# Nanobody changes at the surface of an Mrr-like domain

The target is the Mrr-like N-terminal domain of a bacterial restriction system protein: MNSKPNRITESKIGIAALRIMASRPSGEATVHRIKKEMPNYVNLTSEDREQSETRPNEEMWEQQVRNLKSHAATEGNIFCEGFADTPRKGVYKITTAGRSHLRGMGY

The starting binder is a nanobody: EVQLVESGGGLVQAGGSLRLSCAASGRTSSIYAMGWFRQAPGKERTFVARIVLSTGRTYYADSVKGRFTISRDNAKNTVYLQMNSLKPEDTAIYYCAAKGFDGDFSTTYYWGQGTQVTVSS

Modelled complex:
Amino acid sequence: MNSKPNRITESKIGIAALRIMASRPSGEATVHRIKKEMPNYVNLTSEDREQSETRPNEEMWEQQVRNLKSHAATEGNIFCEGFADTPRKGVYKITTAGRSHLRGMGY
Amino acid sequence: EVQLVESGGGLVQAGGSLRLSCAASGRTSSIYAMGWFRQAPGKERTFVARIVLSTGRTYYADSVKGRFTISRDNAKNTVYLQMNSLKPEDTAIYYCAAKGFDGDFSTTYYWGQGTQVTVSS
């Protein structure tokens, strides 16, 4: 288990974001709601809660939530894989493939 | 049991264009993304382009952005790679790839046999 780095990975943030989206009847969640709910889905360390160097009003894990979209071209990213989409600004929506992926992970 | 059949490779002059096609058959309902990788002699296979079938979103390697376009046929399990402004460094074997779920919802890649693209100066 837990000889792990002191910061949550973007991959784990991505899976939690999918779970938050899936918990919504529409499959859609605003980025604001994803941030609000994220602590209920992941364990955040003191390092995760450090101030972002580029956004002084955010903690580092919040930057990781925004990085999901800014890194959408990277293989493995939930948008690149097609597990989520952005139907409009500030809103993420889980896809059918995203729901299947969660099922394969046991969620 | 997904099969991928590629076509369209060949020899082309630098600055020219070429269009690759990849048709998927078999258990295609499990496929959620298709795309292209390439392998130059003595190098590892590298990502070129991907299209997500459910959303239509496309993604490209930096080295091909603005020159290559991936697209799909809405009625078929076929994707295309339009390659414009070709350069000698685009010379490689191009592989069609599909990503899908197996029977327990684990993700897996399916690969075509590859098609040679040679760009002469």

The target site includes helix residues Phe79 to Glu81, Ala97, Ser100 and Arg103, and loop residues such as Ala72, Ala73, Glu75, Gly82 and Phe83. The nanobody meets it with its three binding loops, CDR1 to CDR3. Numbering is sequential along each chain.

All structures and binding outcomes here are computed, not measured. Each candidate alters the running best, initially the starting binder, and is compared with it.

## CDR3 and the helix around target Ser100

Q: Binder Phe105 rests against target Ser100 and Arg103. Does changing phenylalanine 105 to lysine strengthen or weaken the predicted complex?

A: It weakens it, and no reliable pose emerges. In this version of CDR3, the ring may help seat the loop against the helix.

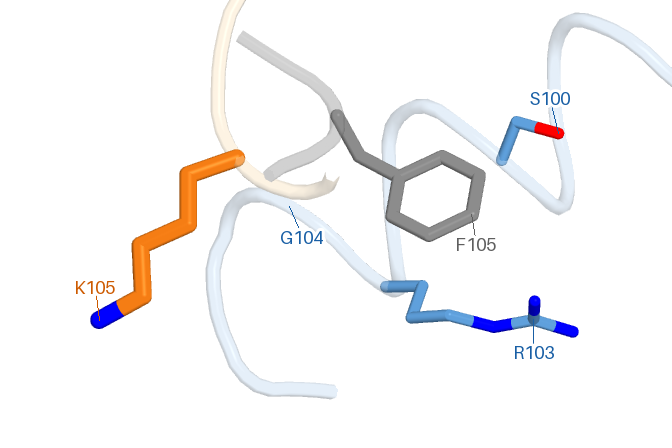
Phenylalanine 105 to lysine, overlaid on the earlier pose near target Ser100 and Arg103, with the old side chain gray, the new one orange and target residues blue. In every panel, a dashed line is a polar contact in that particular model; the text counts only contacts that most of the models share.

Q: Binder Phe101 contacts target Phe83, Ala97, Ser100 and His101. Does phenylalanine 101 to glutamine leave predicted binding unchanged?

A: No, binding goes down, and the nanobody's placement becomes uncertain. A polar amide probably suits this partly hydrophobic patch poorly.

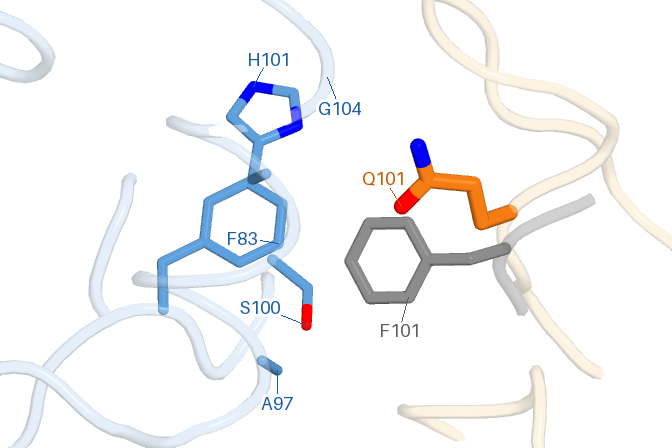
Phenylalanine 101 to glutamine, near target Phe83, Ala97, Ser100 and His101.

Q: Binder Phe101 covers that same patch, while Ser106 has no stable contact. Is a candidate with phenylalanine 101 to isoleucine and serine 106 to glycine predicted to bind worse?

A: No, it is far better and becomes the running best. Ile101 lies against target Thr96 and Ala97, and the Gly106 backbone hydrogen-bonds to target Ser100. A smaller hydrophobe and a more flexible backbone may let CDR3 settle differently, though neither change can be credited alone.

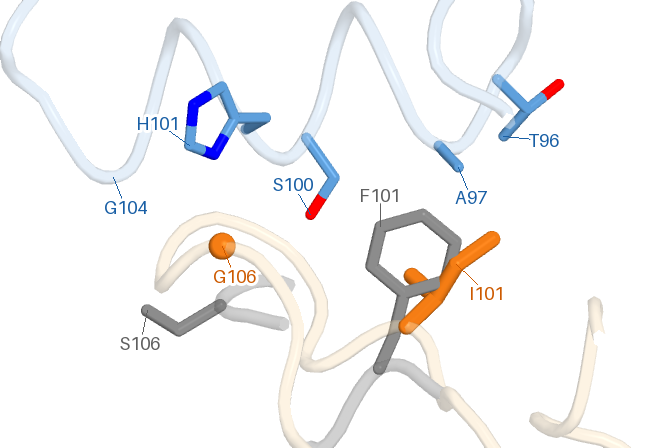
Phenylalanine 101 to isoleucine and serine 106 to glycine near target Thr96, Ala97 and Ser100, with the old binder overlaid on the new pose.

## Contacts across the three loops

Q: In CDR2, Tyr59 touches target Ala72, Ala73, Phe79 and Cys80 and hydrogen-bonds to the Phe79 backbone. Binder Gly106 bonds to target Ser100. True or false: tyrosine 59 to isoleucine with glycine 106 to leucine changes predicted binding very little.

A: False; binding deteriorates sharply, with no dependable pose. Isoleucine lacks the ring and hydroxyl, and leucine may crowd the helix. Either could be responsible.

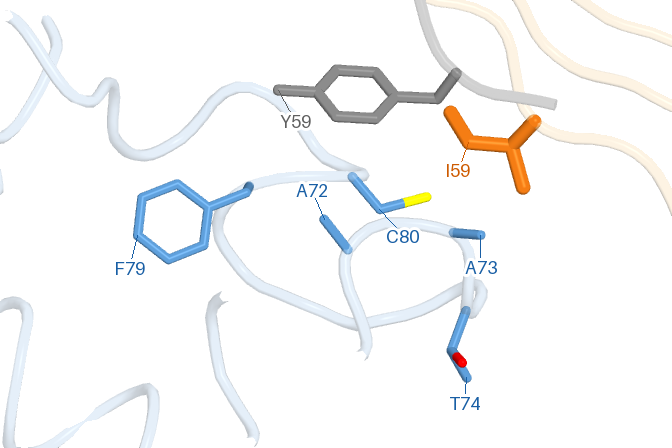
Tyrosine 59 to isoleucine, near target Ala72, Ala73, Phe79 and Cys80.

Q: Binder Asp104 forms a salt bridge with target Arg103. True or false: the aspartate 104 to glutamate candidate is predicted to bind less tightly.

A: True. Glu104 instead hydrogen-bonds to Arg103 through its backbone, and binder Gly103 loses a hydrogen bond to target Ser100. The longer side chain probably misplaces the charge.

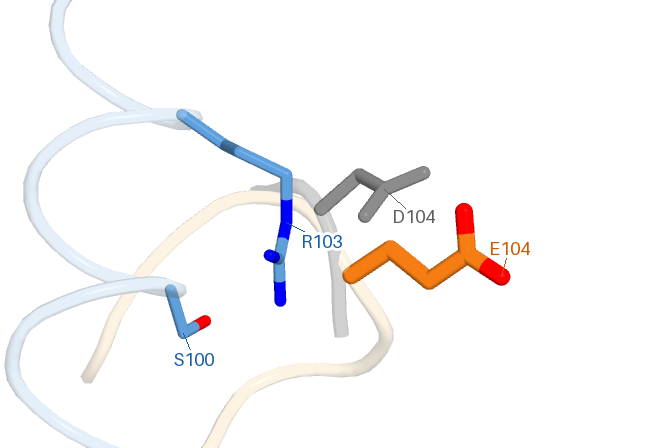
Aspartate 104 to glutamate, near target Ser100 and Arg103.

Q: In CDR1, Tyr32 hydrogen-bonds to the backbone of target Glu81 and leans on Gly82 and Ala97. Does tyrosine 32 to lysine cost predicted affinity?

A: Yes, a great deal, and no trustworthy pose remains. A flexible, charged chain is probably a poor substitute for a flat ring against these small residues.

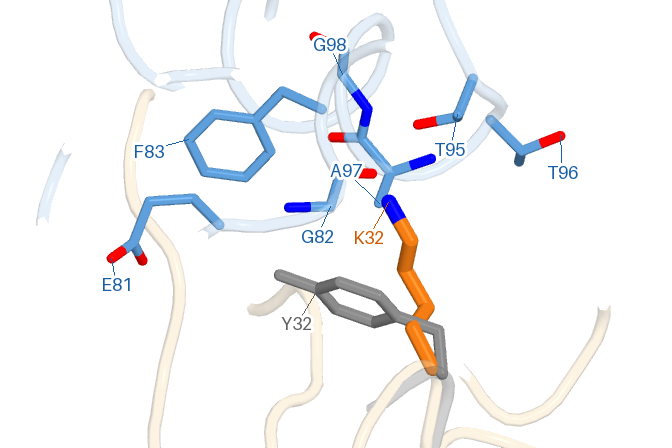
Tyrosine 32 to lysine, overlaid on the earlier pose near target Glu81, Gly82 and Ala97.

Q: Binder Tyr32 meets target Glu81, Gly82 and Ala97, and binder Gly106 meets target Ser100. Does tyrosine 32 to aspartate with glycine 106 to alanine strengthen or weaken the modelled complex?

A: It weakens it greatly, leaving the pose unresolved. Aspartate may be repelled by target Glu81 and alanine may restrict the loop, but their effects cannot be separated.

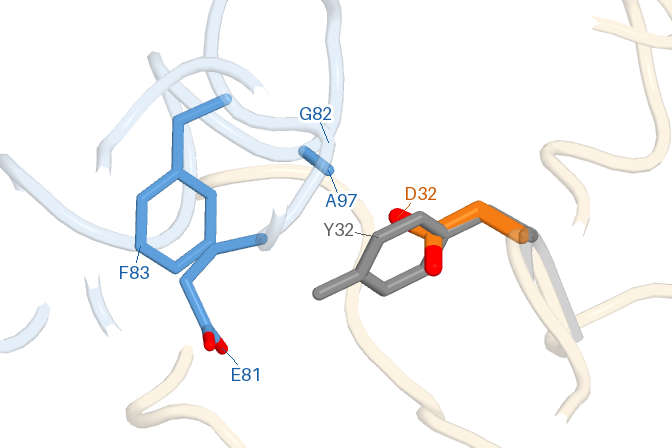
Tyrosine 32 to aspartate, overlaid on the earlier pose near target Glu81, Gly82 and Ala97.

Q: Binder Tyr32 and Tyr59 hydrogen-bond to the target backbone at Glu81 and Phe79, respectively. Does tyrosine 32 to serine with tyrosine 59 to tryptophan leave predicted binding unchanged?

A: No, binding falls steeply, and no clear arrangement is found. Serine may be too short to reach, tryptophan too broad to fit, or both.

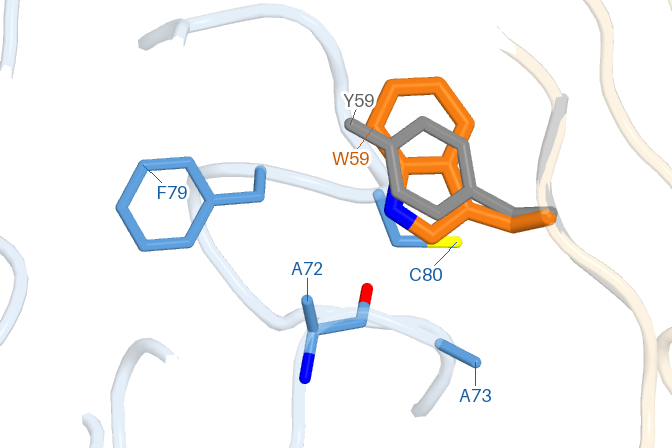
Tyrosine 59 to tryptophan, overlaid on the earlier pose near target Ala72, Ala73, Phe79 and Cys80.

## Around target Glu81 and Gly82

Q: In CDR3, Lys99 forms a salt bridge with target Glu81 and hydrogen-bonds to its backbone. Is the lysine 99 to leucine candidate a worse binder in the prediction?

A: Yes, far worse, with no convincing pose. Leucine's side chain can make neither interaction, which probably leaves the acid short of a partner.

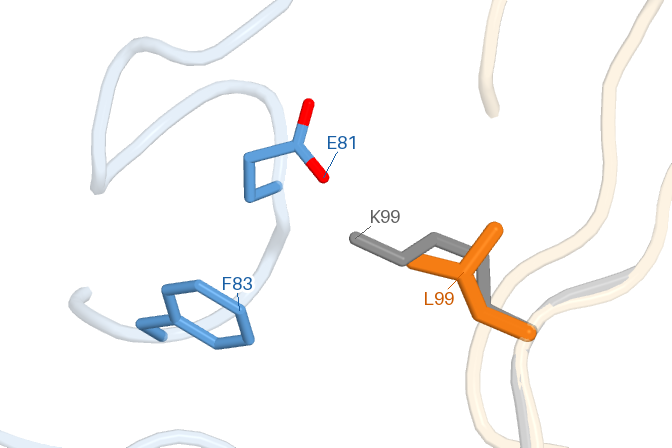
Lysine 99 to leucine, overlaid on the earlier pose near target Glu81 and Phe83.

Q: In CDR2, Val52 sits against target Gly82, while binder Lys99 pairs with target Glu81. True or false: valine 52 to serine with lysine 99 to aspartate barely alters predicted binding.

A: False; binding deteriorates severely, and the pose is uncertain. Serine offers less nonpolar surface, and aspartate would face a like charge. Both may contribute.

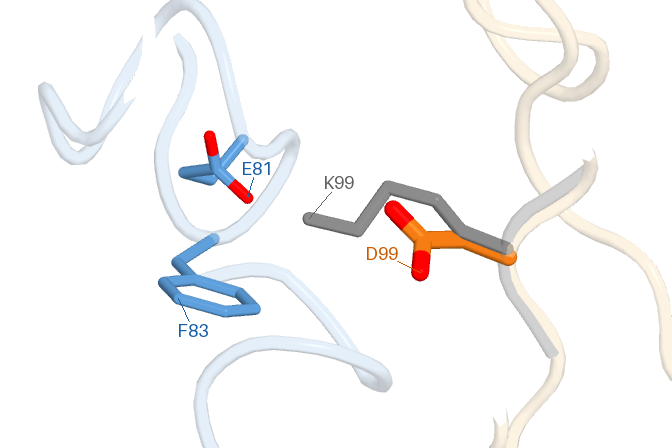
Lysine 99 to aspartate, overlaid on the earlier pose near target Glu81 and Phe83.

## The target surface from Ala72 to Gly82

Q: Binder Tyr59 spans target Ala72, Ala73, Phe79 and Cys80. True or false: the tyrosine 59 to asparagine candidate is expected to bind less tightly.

A: True, much less tightly, and it finds no reliable placement. Asparagine can donate a hydrogen bond but is probably too short and polar to cover this patch.

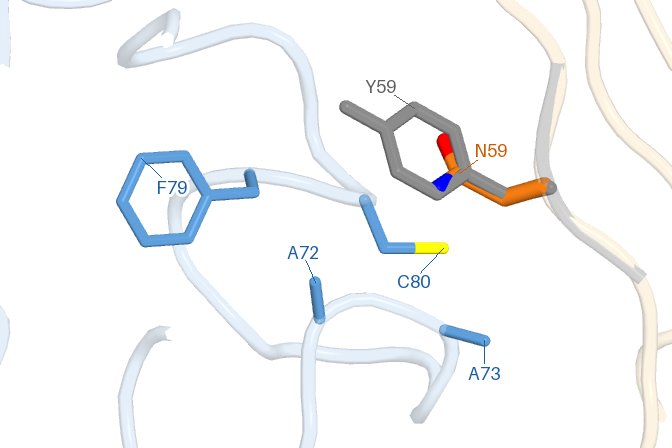
Tyrosine 59 to asparagine, overlaid on the earlier pose near target Ala72, Ala73, Phe79 and Cys80.

Q: Binder Tyr59 also reaches the backbone of target Phe79. Does tyrosine 59 to glutamine cost predicted affinity?

A: Yes, the loss is large, again without a dependable pose. A longer amide apparently still cannot replace a rigid ring tipped with a hydroxyl.

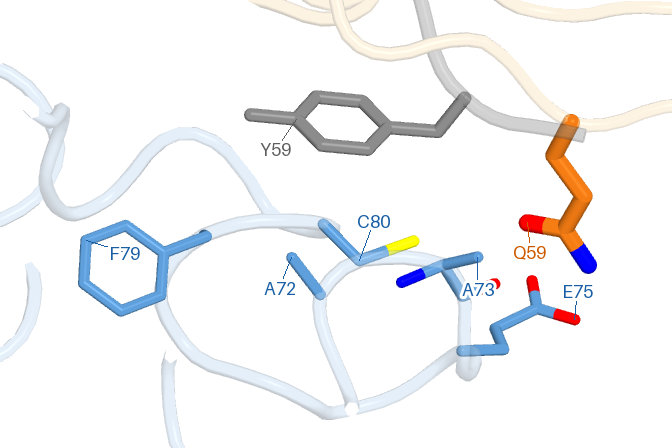
Tyrosine 59 to glutamine, near target Ala72, Ala73, Phe79 and Cys80.

Q: Binder Val52 rests on target Gly82. Does valine 52 to threonine strengthen or weaken the computed complex?

A: It weakens it greatly, and the pose becomes doubtful. The shapes are similar, so the likely cost is a hydroxyl where a methyl group sat.

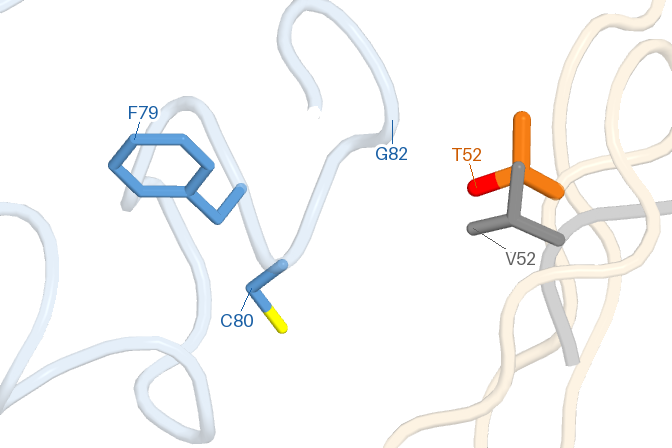
Valine 52 to threonine, near target Phe79, Cys80 and Gly82.

Q: Binder Tyr59 combines ring contacts with its hydrogen bond to target Phe79. Does tyrosine 59 to phenylalanine leave predicted binding unchanged?

A: No, binding drops sharply. Phe59 touches the same target residues, but the hydrogen bond is gone, and framework Phe47 loses contact with target Cys80. Since only the hydroxyl is removed, that group appears important.

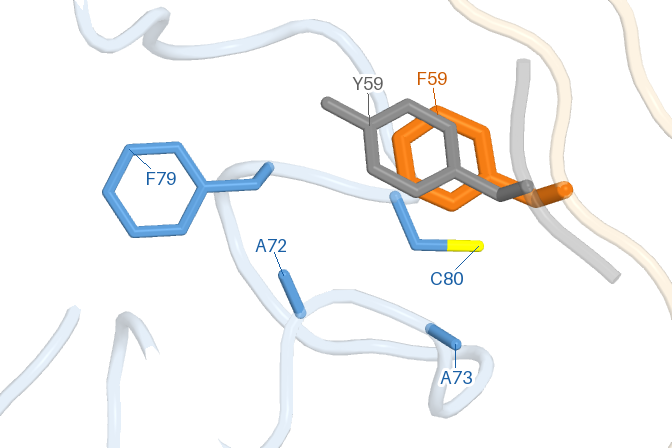
Tyrosine 59 to phenylalanine, near target Ala72, Ala73, Phe79 and Cys80.

Q: In CDR2, Arg50 touches target Cys80 and hydrogen-bonds to its backbone; like binder Lys99, it forms a salt bridge with target Glu81. Is arginine 50 to valine with lysine 99 to histidine predicted to bind worse?

A: Yes, far worse, with no credible pose. Valine is uncharged and histidine mostly neutral, so Glu81 probably loses both positive partners. Each change's share is unknown.

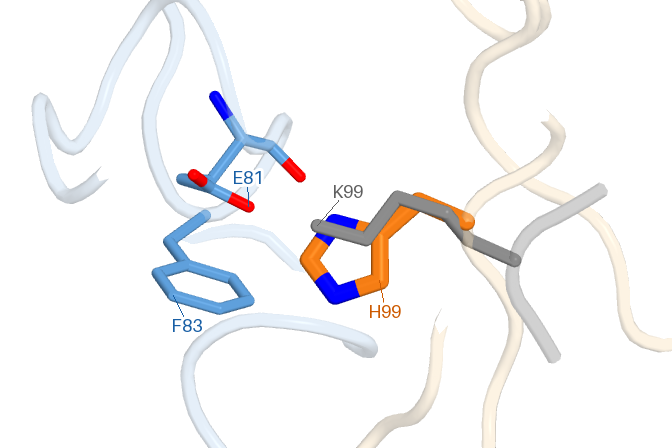
Lysine 99 to histidine, near target Glu81 and Phe83.

Q: Binder Val52 contacts only target Gly82. True or false: valine 52 to tyrosine changes modelled binding very little.

A: False; binding deteriorates greatly, and the placement is unclear. Glycine lets a partner approach closely, which may leave no room for a large ring.

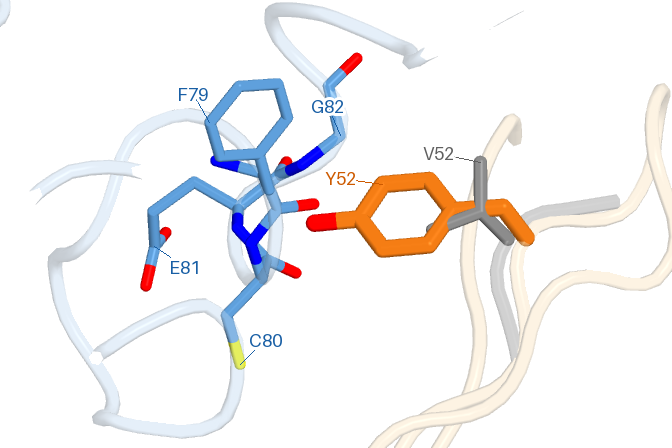
Valine 52 to tyrosine, overlaid on the earlier pose near target Cys80, Glu81 and Gly82.

## CDR3 and CDR1 side chains

Q: In CDR3, Tyr109 hydrogen-bonds to target Glu75. True or false: the tyrosine 109 to threonine candidate is predicted to bind less tightly.

A: False; it binds more tightly and becomes the running best. Thr109 makes no lasting target contact. Binder Lys99 now lies against target Glu81 but loses its hydrogen bond to that backbone, binder Phe105 regains target Arg103, and binder Tyr32 leaves target Gly82. The loops may resettle, though these contacts do not clearly explain the gain.

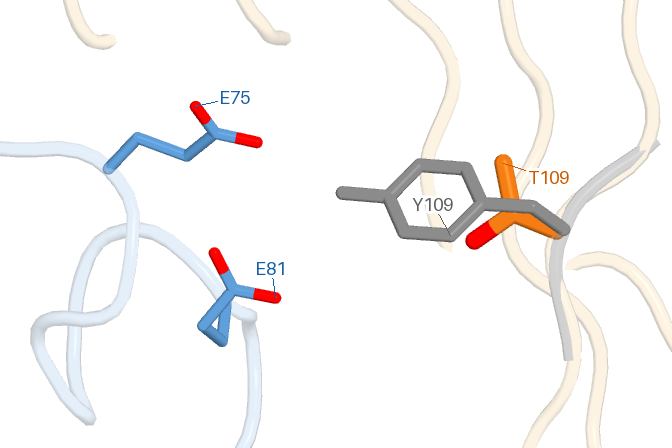
Tyrosine 109 to threonine, near target Glu75 and Glu81.

Q: With Ile101, Gly106 and Thr109 in place, binder Phe105 touches only target Arg103. Does phenylalanine 105 to lysine now cost predicted affinity?

A: No, it gains affinity and becomes the running best. Lys105 only grazes target Gly104. Binder Asp104 regains its salt bridge with target Arg103, while binder Gly106 loses its bond to the target Ser100 backbone. The same change hurts the starting binder, so the altered CDR3 seems to rely less on this ring.

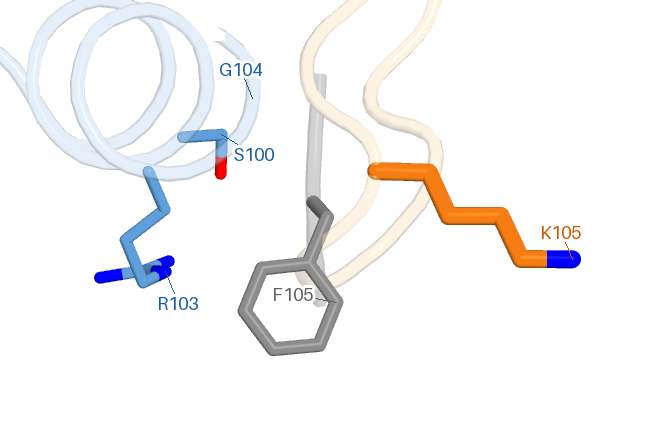
Phenylalanine 105 to lysine, near target Ser100, Arg103 and Gly104.

Q: Binder Tyr32 now rests on target Ala97 alone. Does tyrosine 32 to tryptophan strengthen or weaken the predicted complex?

A: It weakens it greatly. Trp32 touches target Gly82, Phe83 and Ala97 and hydrogen-bonds to the Glu81 backbone. However, binder Thr55 loses contact with target Asp85, and binder Lys99 no longer nestles against target Glu81. The larger ring may gain its contacts by shifting the rest of the interface.

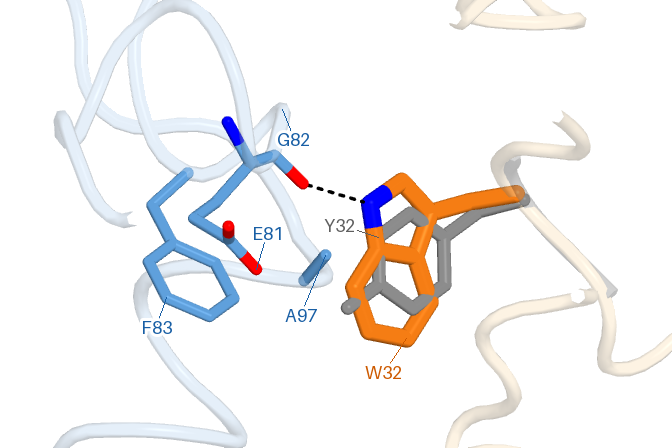
Tyrosine 32 to tryptophan, near target Glu81, Gly82, Phe83 and Ala97.

## The whole interface

The best design carries phenylalanine 101 to isoleucine, phenylalanine 105 to lysine, serine 106 to glycine and tyrosine 109 to threonine. It is predicted to bind far better than the starting nanobody, with a confidently modelled interface.

Its sequence is: EVQLVESGGGLVQAGGSLRLSCAASGRTSSIYAMGWFRQAPGKERTFVARIVLSTGRTYYADSVKGRFTISRDNAKNTVYLQMNSLKPEDTAIYYCAAKGIDGDKGTTTYWGQGTQVTVSS

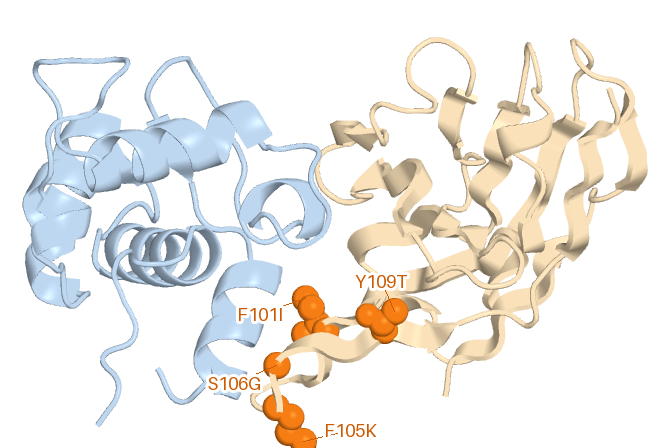
The final complex, with the target pale blue, the binder pale orange and side chains that differ from the start as orange spheres.

The predictions favor positive charges at binder positions 50 and 99 facing target Glu81, and a short acid at 104 facing target Arg103. They favor tyrosine at 59, with both its ring and its hydroxyl, tyrosine at 32 against target Ala97, and a small nonpolar valine at 52 against target Gly82. Binder Arg57 also pairs with target Asp85, and framework Phe37 and Phe47 touch target Glu75, though none of these is varied.

In CDR3, the predictions favor hydrophobic isoleucine at 101 together with glycine at 106, threonine at 109, and lysine at 105 once those are present. They argue against removing positive charge near target Glu81, placing glutamine at binder position 101, adding polarity or bulk at 52, and replacing the tyrosine at 32 or 59, even with another aromatic residue.